Substitutions in an antibody Fv against a DUF4325 protein

The target was a DUF4325 domain-containing protein from Bacteroidales: MVEFKFSQFGTNFGSSDMGAKIRQQLRPLLDNDEKVVLDFTGVNVVTNSFADECIAKLLLEMPLDDLKKHTTFRGLNPLAERSVLVALQRRYKVIRKQVKI

The starting antibody Fv, numbered sequentially along each chain, was: VH: DVQLQESGPSLVKPSQTLSLTCSVTGDSVTSRSWSWIRKFPGNRLEYMGYVTKYGKLDYNPSLKSRISITRDTSKNQYYLDLNSVTTEDTATYYCANHAGTYWGQGTLVTVSA VL: DIVLTQSPATLSVTPGNSVSLSCRASQSVFQYLHWYQQKSHESPRLLIKYASRRLSGIPSRFRGRGRGTRFRLSINSVETEDFGMYFCQQVLDDPLTFGGGTKLEIK

In silico complex, binder last:
């Protein structure tokens, strides 16, 4: 199990560019078959666009069940948690439409 | 109890394709991410690339036009193909899991006319 | 690419003495750095992951420290089996990269 502390990068996460950069750094850790603690302690703002680009787009590379198995969230405030959940639900729904067709 | 073993030619001519096999025992080739690493004369290590357990590829940009990593689940093997080799590709080649906890013994490949 | 610079290139030590090996990163890798040992004619062996976490079966005389851009591997009371090459590896940013290595040899 390895911790990934978002507060190392700042306290407000609002852009797709920042999301893509951090996702690039998350991928090697997730690809080690280790459980990663996604630690948002000290993070104030997580926008929908950041949540989609950094977290939800991991679903393009692995199934939702495996993402849930290999990650655990810590320290999300209620608004940030909503942003992450909405982004995951939206991306998952899009992926399921493409598979079911 | 995962074990890895590299196999393939020890000598390759310039401009040819270097092709290596990694045989995996003790685990399925689809249950982990697998990588190729090489060690040049002079002890410099280079991470060449890996394939995830879902089949996604990640190649070192310095090699991206020449490298191919593939898997065969029925043989429980994964492969390295490196195209258009030169003498600068002479190295000991290792297969390993991406996390670096299991390594093959290494195989020396010499590129020479 | 993140460049890892290891120093010294060669470290001579009498068994029983202690040593410290250095690894410096060109930019912060936080704690996402591993240490490997490679003895002659052997494959690399992962000793330390995430700067300080010793793998199971690795002797307690091996200790990793550091964060950000500066890392050290300490070996207390070096044993004859410890001689060989030591490499650091950053595992934060693709492409993953290795340091140039430190050769630990008998004095």
């Amino acid at each position: 199990m390895v911790e990934f502390k978002f507060s190392q990068f700042g306290t407000n996460f609002g852009s797709s560019d920042m999301g893509a950069k951090i996702r690039q750094q998350l991928r090697p850790l997730l690809d080690n078959d280790e459980k990663v603690v996604l630690d948002f302690t000290g993070v104030n703002v997580v926008t929908n666009s950041f949540a989609d680009e950094c977290i939800a787009k991991l679903l393009l590379e692995m199934p939702l069940d495996d993402l849930k198995k290999h990650t655990t969230f810590r320290g999300l405030n209620p608004l940030a948690e909503r942003s992450v959940l909405v982004a995951l639900q939206r991306r998952y729904k899009v992926i399921r439409k493409q598979v079911k067709i | 109890d995962v074990q890895l073993q590299e196999s393939g030619p020890s000598l390759v001519k310039p401009s040819q394709t270097l092709s290596l096999t990694c045989s995996v025992t003790g685990d399925s080739v689809t249950s982990r991410s697998w990588s190729w690493i090489r060690k040049f004369p002079g002890n410099r290590l280079e991470y060449m690339g890996y394939v995830t357990k879902y089949g996604k590829l990640d190649y070192n940009p310095s090699l991206k036009s020449r490298i191919s990593i593939t898997r065969d689940t029925s043989k429980n093997q994964y492969y390295l193909d490196l195209n258009s080799v030169t003498t600068e590709d002479t190295a000991t080649y290792y297969c390993a899991n991406h996390a670096g906890t299991y390594w093959g013994q290494g195989t020396l490949v010499t590129v020479s006319a | 690419d993140i460049v890892l610079t290891q120093s010294p290139a060669t470290l001579s030590v009498t068994p029983g003495n202690s040593v410290s090996l250095s690894c410096r990163a060109s930019q912060s890798v936080f704690q996402y750095l591993h240490w490997y040992q490679q003895k002659s004619h052997e494959s690399p062996r992962l000793l330390i992951k995430y700067a300080s976490r010793r793998l199971s079966g690795i002797p307690s005389r091996f200790r990793g420290r550091g964060r950000g851009t500066r890392f050290r591997l300490s070996i207390n009371s070096v044993e004859t089996e410890d001689f060989g090459m030591y490499f650091c590896q950053q595992v934060l940013d693709d492409p993953l990269t290795f340091g140039g290595g430190t050769k630990l040899e008998i004095k």

All structures and binding effects described here were predicted by computation, and none was measured.

The first design changed VH aspartate 58, which formed a salt bridge with target Arg27, to glutamate. Computed binding held level with that of the parent, meaning the best design so far, and the substitution was not kept. The longer acid preserved the bridge, while a second bridge to the same arginine, from VL Asp94, disappeared at no evident cost.

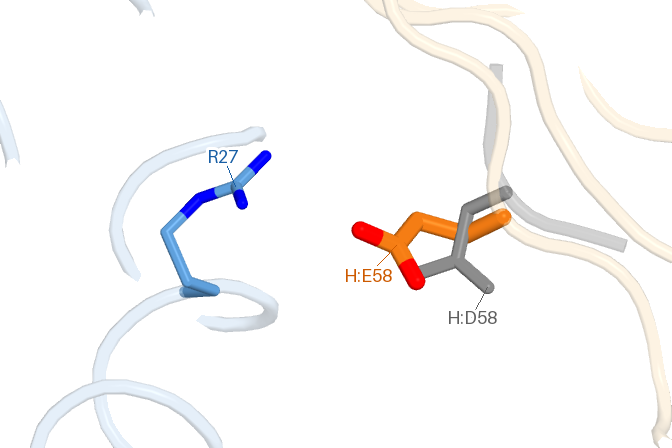
VH aspartate 58 to glutamate beside target Arg27, with the old side chain in gray, the new one in orange and the target in blue. Throughout, dashed lines are the polar contacts of just the one model drawn; the text counts only contacts that most of the models share.

The second design combined VH alanine 99 to histidine, VL tyrosine 32 to valine and VL valine 91 to isoleucine. On the target, the alanine had rested against Asn32, the valine had grazed Pro28 and Leu29, and the tyrosine had covered Phe4 and Leu29 while hydrogen bonding to the Glu3 backbone. Computed binding went down sharply, and no reliable complex emerged. Losing the tyrosine was a plausible cause, although crowding by the two larger residues could also have contributed.

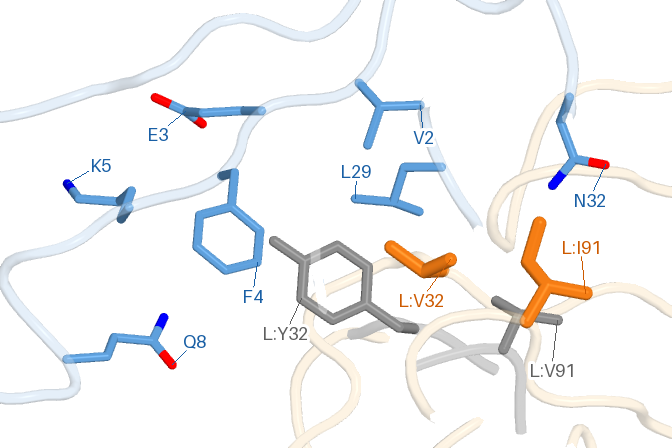
VL tyrosine 32 to valine and VL valine 91 to isoleucine, near target Glu3, Phe4 and Leu29.

Next came VH threonine 52 to histidine, VL tyrosine 50 to arginine and VL leucine 92 to phenylalanine. The threonine had lightly touched target Asp31, and the leucine had lain against target Gln25. The tyrosine had contacted target Val2, Leu29 and Glu34, hydrogen bonding to the glutamate. Computed binding fell steeply. The Fv could not be placed with confidence, and the three effects could not be separated.

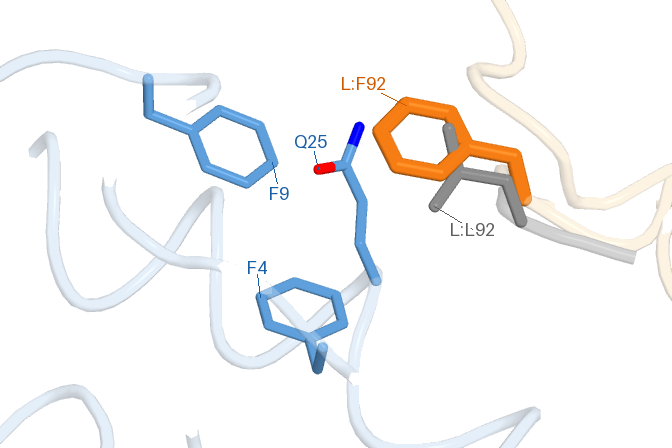
VL leucine 92 to phenylalanine, overlaid on the parent's pose near target Phe4, Phe9 and Gln25.

VH tyrosine 54 to asparagine was tried alone. This CDR-H2 ring had lain across target Met62, Pro63 and Asp66, with a hydrogen bond to the aspartate. Computed binding went far down, leaving no dependable pose. Asparagine can form hydrogen bonds, but it probably lacked the reach and broad face needed to cover methionine and proline.

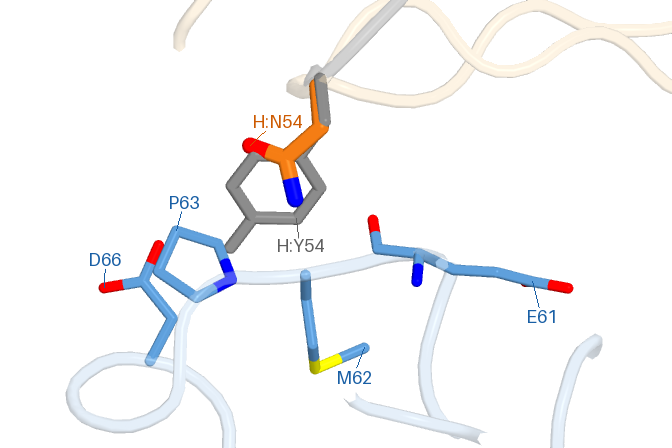
VH tyrosine 54 to asparagine, overlaid on the parent's pose near target Met62, Pro63 and Asp66.

The fifth design made three VL substitutions: phenylalanine 30 to threonine, lysine 49 to tyrosine and tyrosine 50 to tryptophan. The phenylalanine had leaned on target Gln8 and Phe9, while the lysine had paired with target Glu34, which the tyrosine also bonded. A large drop in computed binding followed, with no trustworthy model of the complex. The lost ring, the lost charge or the bulk of tryptophan could each have been responsible.

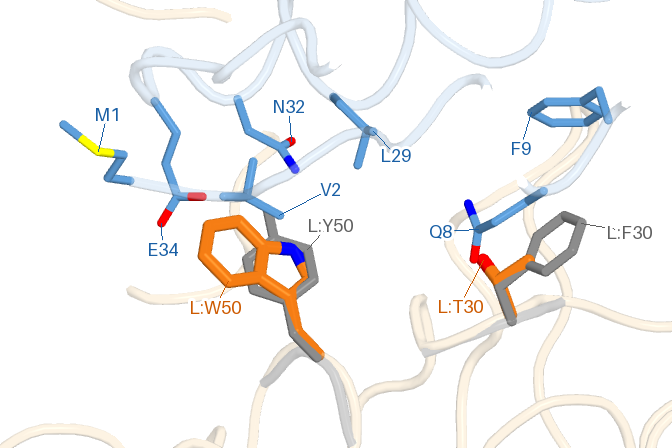
VL tyrosine 50 to tryptophan and VL phenylalanine 30 to threonine, overlaid on the parent's pose near target Val2, Gln8, Phe9 and Glu34.

VL tyrosine 50 to glycine altered only the CDR-L2 residue that had met target Val2, Leu29 and Glu34. Computed binding went down heavily, and the pose became uncertain. The likely reason was that glycine offered neither a nonpolar surface nor a hydroxyl, and it may also have loosened the loop.

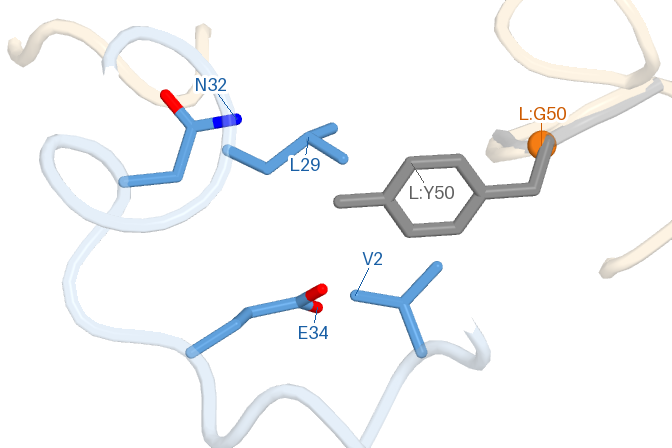
VL tyrosine 50 to glycine, overlaid on the parent's pose near target Val2, Leu29 and Glu34.

In CDR-H1, VH arginine 32 to aspartate replaced a residue that had only brushed target Asp33. Computed binding dropped far below the parent's, and no convincing complex was found. So faint a contact did not explain the loss. Charge acts at a distance, however, and the new acid may have been repelled by target Asp31 and Asp33.

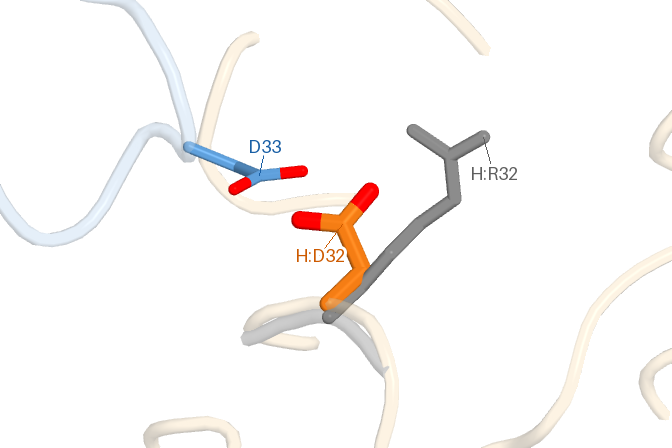
VH arginine 32 to aspartate beside target Asp33.

The neighboring substitution, VH serine 31 to glycine, also involved a residue in marginal contact with target Asp33. Computed binding was essentially unchanged, so the parent stayed. Glycine made the same faint contact, suggesting that the serine hydroxyl contributed little.

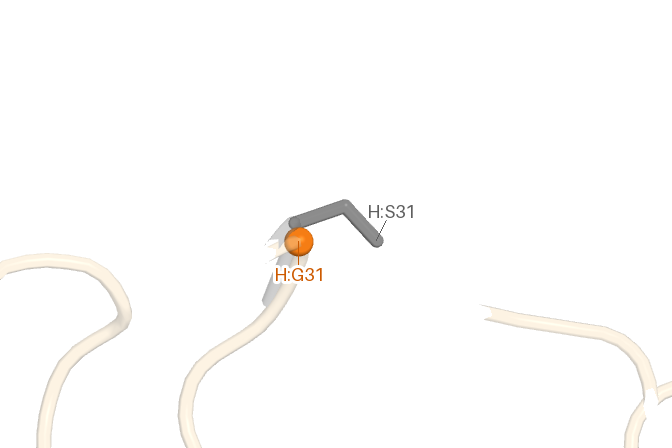
VH serine 31 to glycine, with no target residue near enough to be drawn.

The ninth design joined VH lysine 53 to arginine, VH tyrosine 54 to phenylalanine and VL tyrosine 32 to aspartate. The lysine had formed a salt bridge with target Asp33 and a hydrogen bond with target His70. The tyrosines had bonded to the target's Asp66 and Glu3 backbone, respectively. Computed binding went down greatly, without a reliable pose. Removing both hydroxyls and placing an acid by the target's nonpolar Phe4 and Leu29 were possible causes, neither of them isolated.

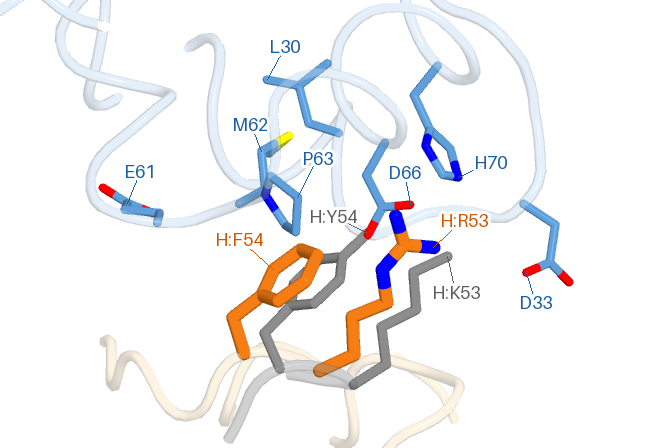
VH tyrosine 54 to phenylalanine and VH lysine 53 to arginine, near target Asp33, Met62, Pro63, Asp66 and His70.

VH tyrosine 54 to lysine exchanged the ring on target Met62, Pro63 and Asp66 for a flexible cation. The fall in computed binding was large, and the complex was poorly defined. Lysine could in principle have paired with the aspartate, but this result, like that for asparagine, suggested that a polar group could not replace the ring.

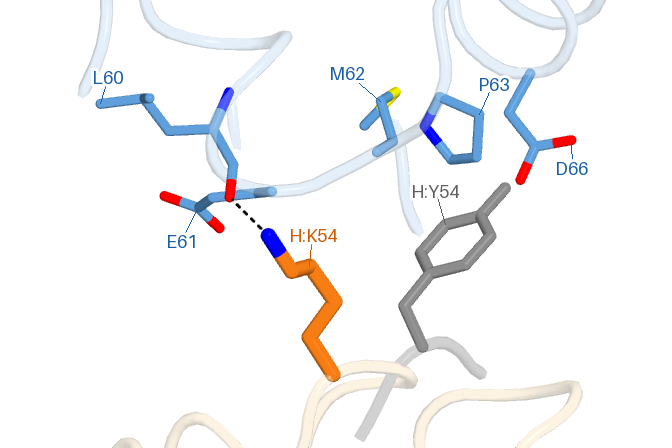
VH tyrosine 54 to lysine near target Glu61, Met62, Pro63 and Asp66.

VH aspartate 58 to lysine reversed the charge of a salt bridge partner of target Arg27. Computed binding went up, and this design became the parent. The lysine lay against that arginine despite their like charges and formed a salt bridge with target Glu61, while VH Tyr50 gained a hydrogen bond to the arginine. These gains apparently outweighed both the repulsion and the bridge that either acid had provided.

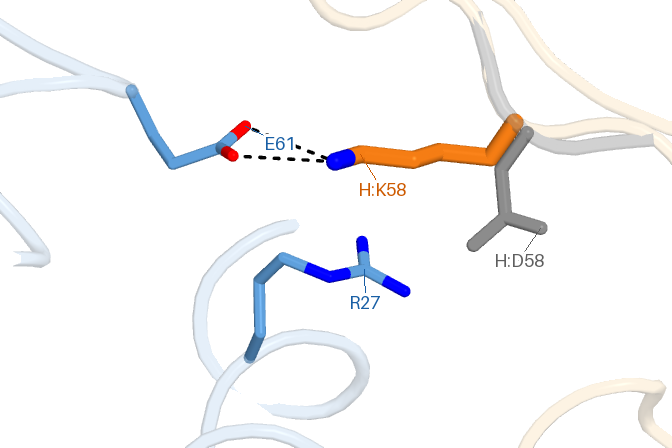
VH aspartate 58 to lysine with target Arg27 and Glu61.

With VH Lys58 carried forward, the next substitution was VL tyrosine 50 to serine. In this parent the ring had touched target Val2 and Glu34 and hydrogen bonded to target Asn32. Computed binding went down sharply. Serine made no lasting target contact, and the bond from VH Tyr50 to target Arg27 was lost too. Like glycine, serine was probably too small to span the gap.

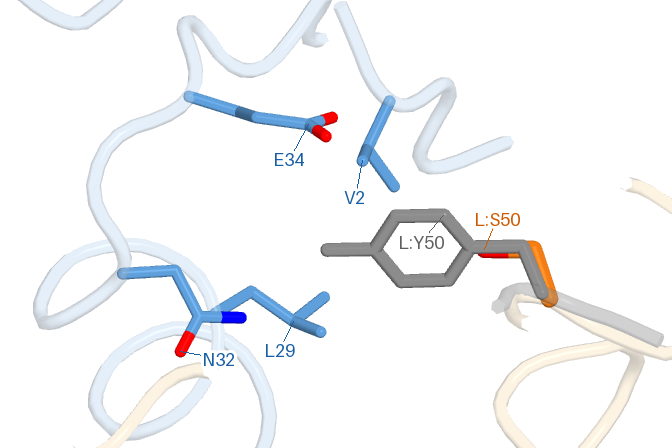
VL tyrosine 50 to serine near target Val2, Leu29, Asn32 and Glu34.

Another design combined VH histidine 98 to tyrosine, VL tyrosine 50 to alanine and VL leucine 92 to lysine. On the target, the histidine had contacted Asp31, the tyrosine Val2, Asn32 and Glu34, and the leucine Gln25. Computed binding fell a long way, and the Fv had no well-defined placement. Given the glycine and serine results, alanine alone might have caused this, so little could be concluded about the other substitutions.

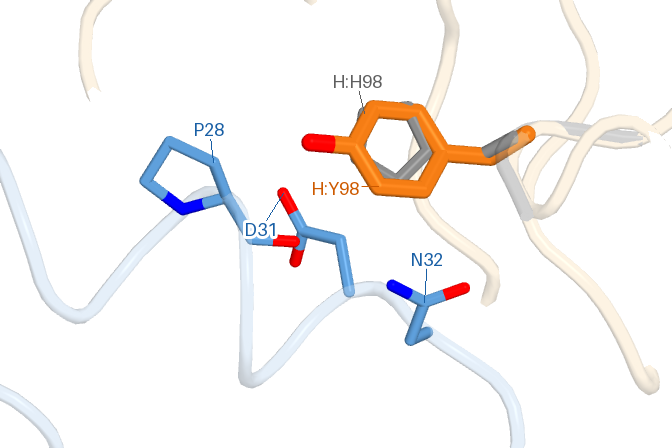
VH histidine 98 to tyrosine near target Pro28, Asp31 and Asn32.

The fourteenth design carried VH tyrosine 54 to threonine, VH histidine 98 to lysine and VL lysine 49 to aspartate. The tyrosine had covered target Met62 and Pro63 and bonded to target Asp66 and His70. The histidine had met target Asp31, and the lysine had paired with target Glu34. Computed binding went down by a wide margin.

VH Thr54 scarcely reached its patch, VL Asp49 sat near the like-charged target Glu34, and VH Tyr50 lost its hold on target Arg27 and Asp31. VH Lys98 bonded to the target's Asn32 and Pro28 backbone, and VL Phe30 and VL Tyr50 gained some packing, but these additions apparently could not offset the losses.

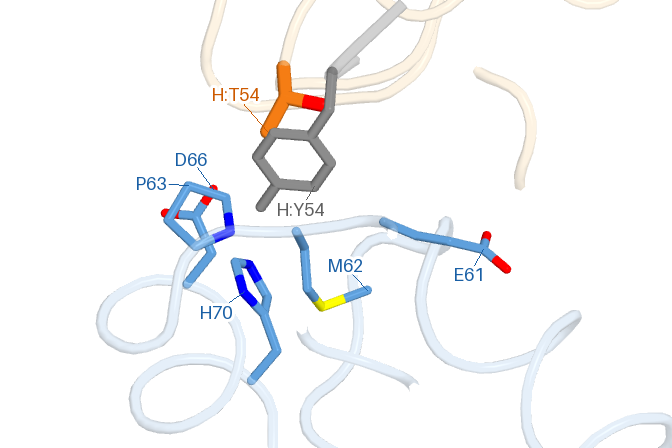
VH tyrosine 54 to threonine near target Met62, Pro63, Asp66 and His70.

VH tyrosine 54 to glycine was then combined with VL tyrosine 32 to lysine and VL aspartate 94 to asparagine. The rings had covered the target patches around Pro63 and Phe4, respectively, and the aspartate had formed a salt bridge with target Arg27. Computed binding dropped steeply, and no credible pose remained. Stripping an aromatic contact from each chain was the likeliest explanation, though no substitution could be singled out.

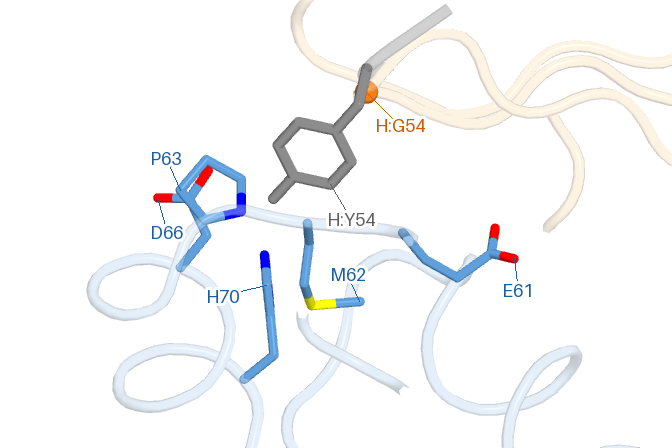
VH tyrosine 54 to glycine, overlaid on the parent's pose near target Met62, Pro63, Asp66 and His70.

The sixteenth design altered each VH CDR, with serine 33 to alanine, lysine 53 to arginine and alanine 99 to methionine. The serine had touched target Asp31 and bonded to its backbone, the lysine had bonded to target His70, and the alanine had rested on target Asn32. Computed binding went up, and all three substitutions passed into the new parent.

VH Ala33 kept the packing without the hydrogen bond. VH Arg53 lay against target His70 and bonded to the backbone of target Leu30 and Asn32, a role suited to the several donors of a guanidinium group. VH Met99 still touched target Asn32 and added a bond to it through its own backbone. The credit could not be divided, but the result suggested that arginine had not been the main fault in the ninth design.

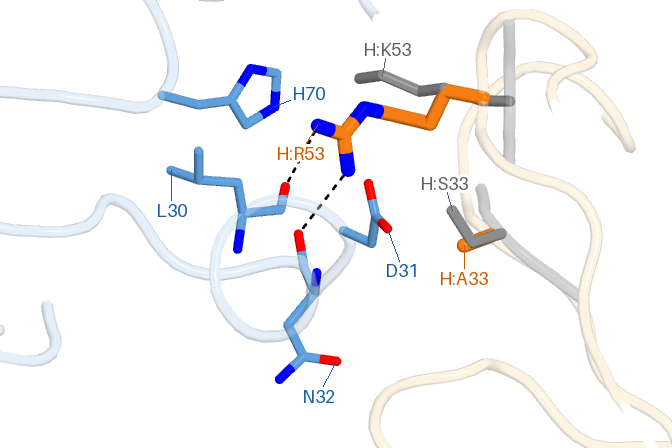
VH lysine 53 to arginine and VH serine 33 to alanine, with target Leu30, Asp31, Asn32 and His70.

VL aspartate 94 to leucine followed in CDR-L3. In this parent the aspartate no longer bridged to target Arg27 and only skimmed target Pro28. Computed binding rose, and the leucine was carried forward. It too only skimmed the proline, so local contacts did not explain the gain. Elsewhere VH Arg53 gained a salt bridge with target Asp33, which lost packing from VH Arg32 and a hydrogen bond from VH Asn97, and VL Tyr50 lost its bond to target Glu34. Removing an unpaired acid near a largely acidic surface may have helped.

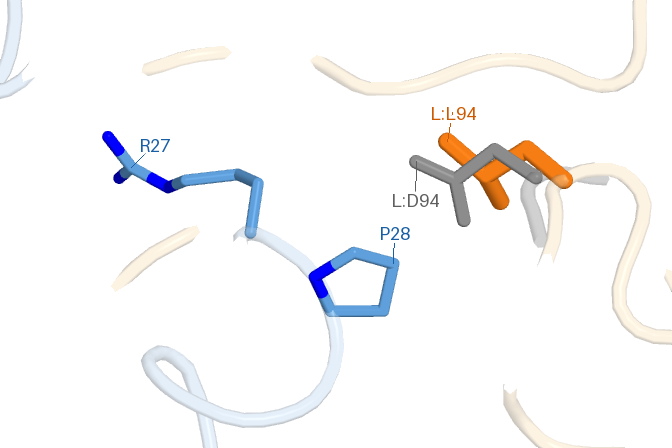
VL aspartate 94 to leucine near target Arg27 and Pro28.

VL phenylalanine 30 to tyrosine added a hydroxyl to the CDR-L1 ring that lay on target Gln8 and Phe9. Computed binding stayed about the same, and the parent was retained. Tyrosine made the same contacts, implying that the shared ring did the work.

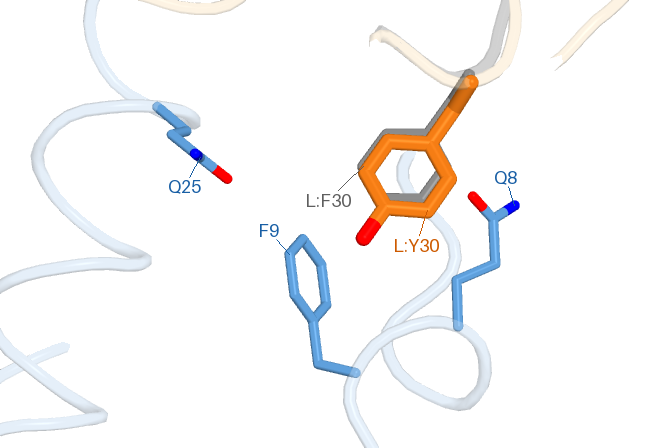
VL phenylalanine 30 to tyrosine near target Gln8, Phe9 and Gln25.

The best design overall was the seventeenth, with computed binding far above that of the start and a confidently predicted interface. It carried VH Ala33, Arg53, Lys58 and Met99 together with VL Leu94: VH: DVQLQESGPSLVKPSQTLSLTCSVTGDSVTSRAWSWIRKFPGNRLEYMGYVTRYGKLKYNPSLKSRISITRDTSKNQYYLDLNSVTTEDTATYYCANHMGTYWGQGTLVTVSA VL: DIVLTQSPATLSVTPGNSVSLSCRASQSVFQYLHWYQQKSHESPRLLIKYASRRLSGIPSRFRGRGRGTRFRLSINSVETEDFGMYFCQQVLDLPLTFGGGTKLEIK

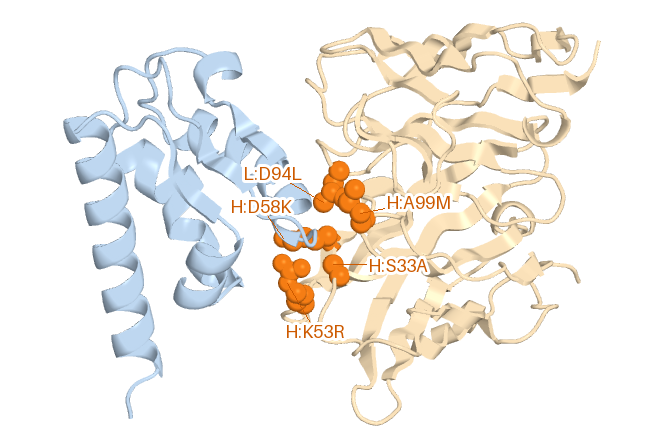
The whole final complex, with the target in pale blue, the binder in pale orange and the side chains that differ from the start as orange spheres.

Against this target, the predictions favored aromatic rings on the nonpolar patches. The evidence was firmest for VH Tyr54, on target Met62, Pro63 and Asp66, and for VL Tyr50, on target Val2 and Leu29, since single substitutions at either were very costly. VL Tyr32, on target Phe4 and Leu29, appeared to play a similar part, although it was only changed in combinations. VL position 30 accepted either phenylalanine or tyrosine.

The predictions also favored positive side chains facing the target's acids: VH Lys58 at Glu61, VH Arg32 and VH Arg53 at Asp33, and VL Lys49 and VL Arg53 at Glu34. Only the first two were tested singly. Around target Asp31 and Asn32, the best model relied on packing from VH Ala33, Tyr50, Thr52, His98 and Met99, supported by hydrogen bonds that often involved backbone atoms. Leucine was preferred to aspartate at VL position 94. The changes to avoid, by these predictions, were small or flexible replacements for the interface tyrosines and new acids near target Asp31, Asp33 and Glu34, even at a position that seemed to make little contact.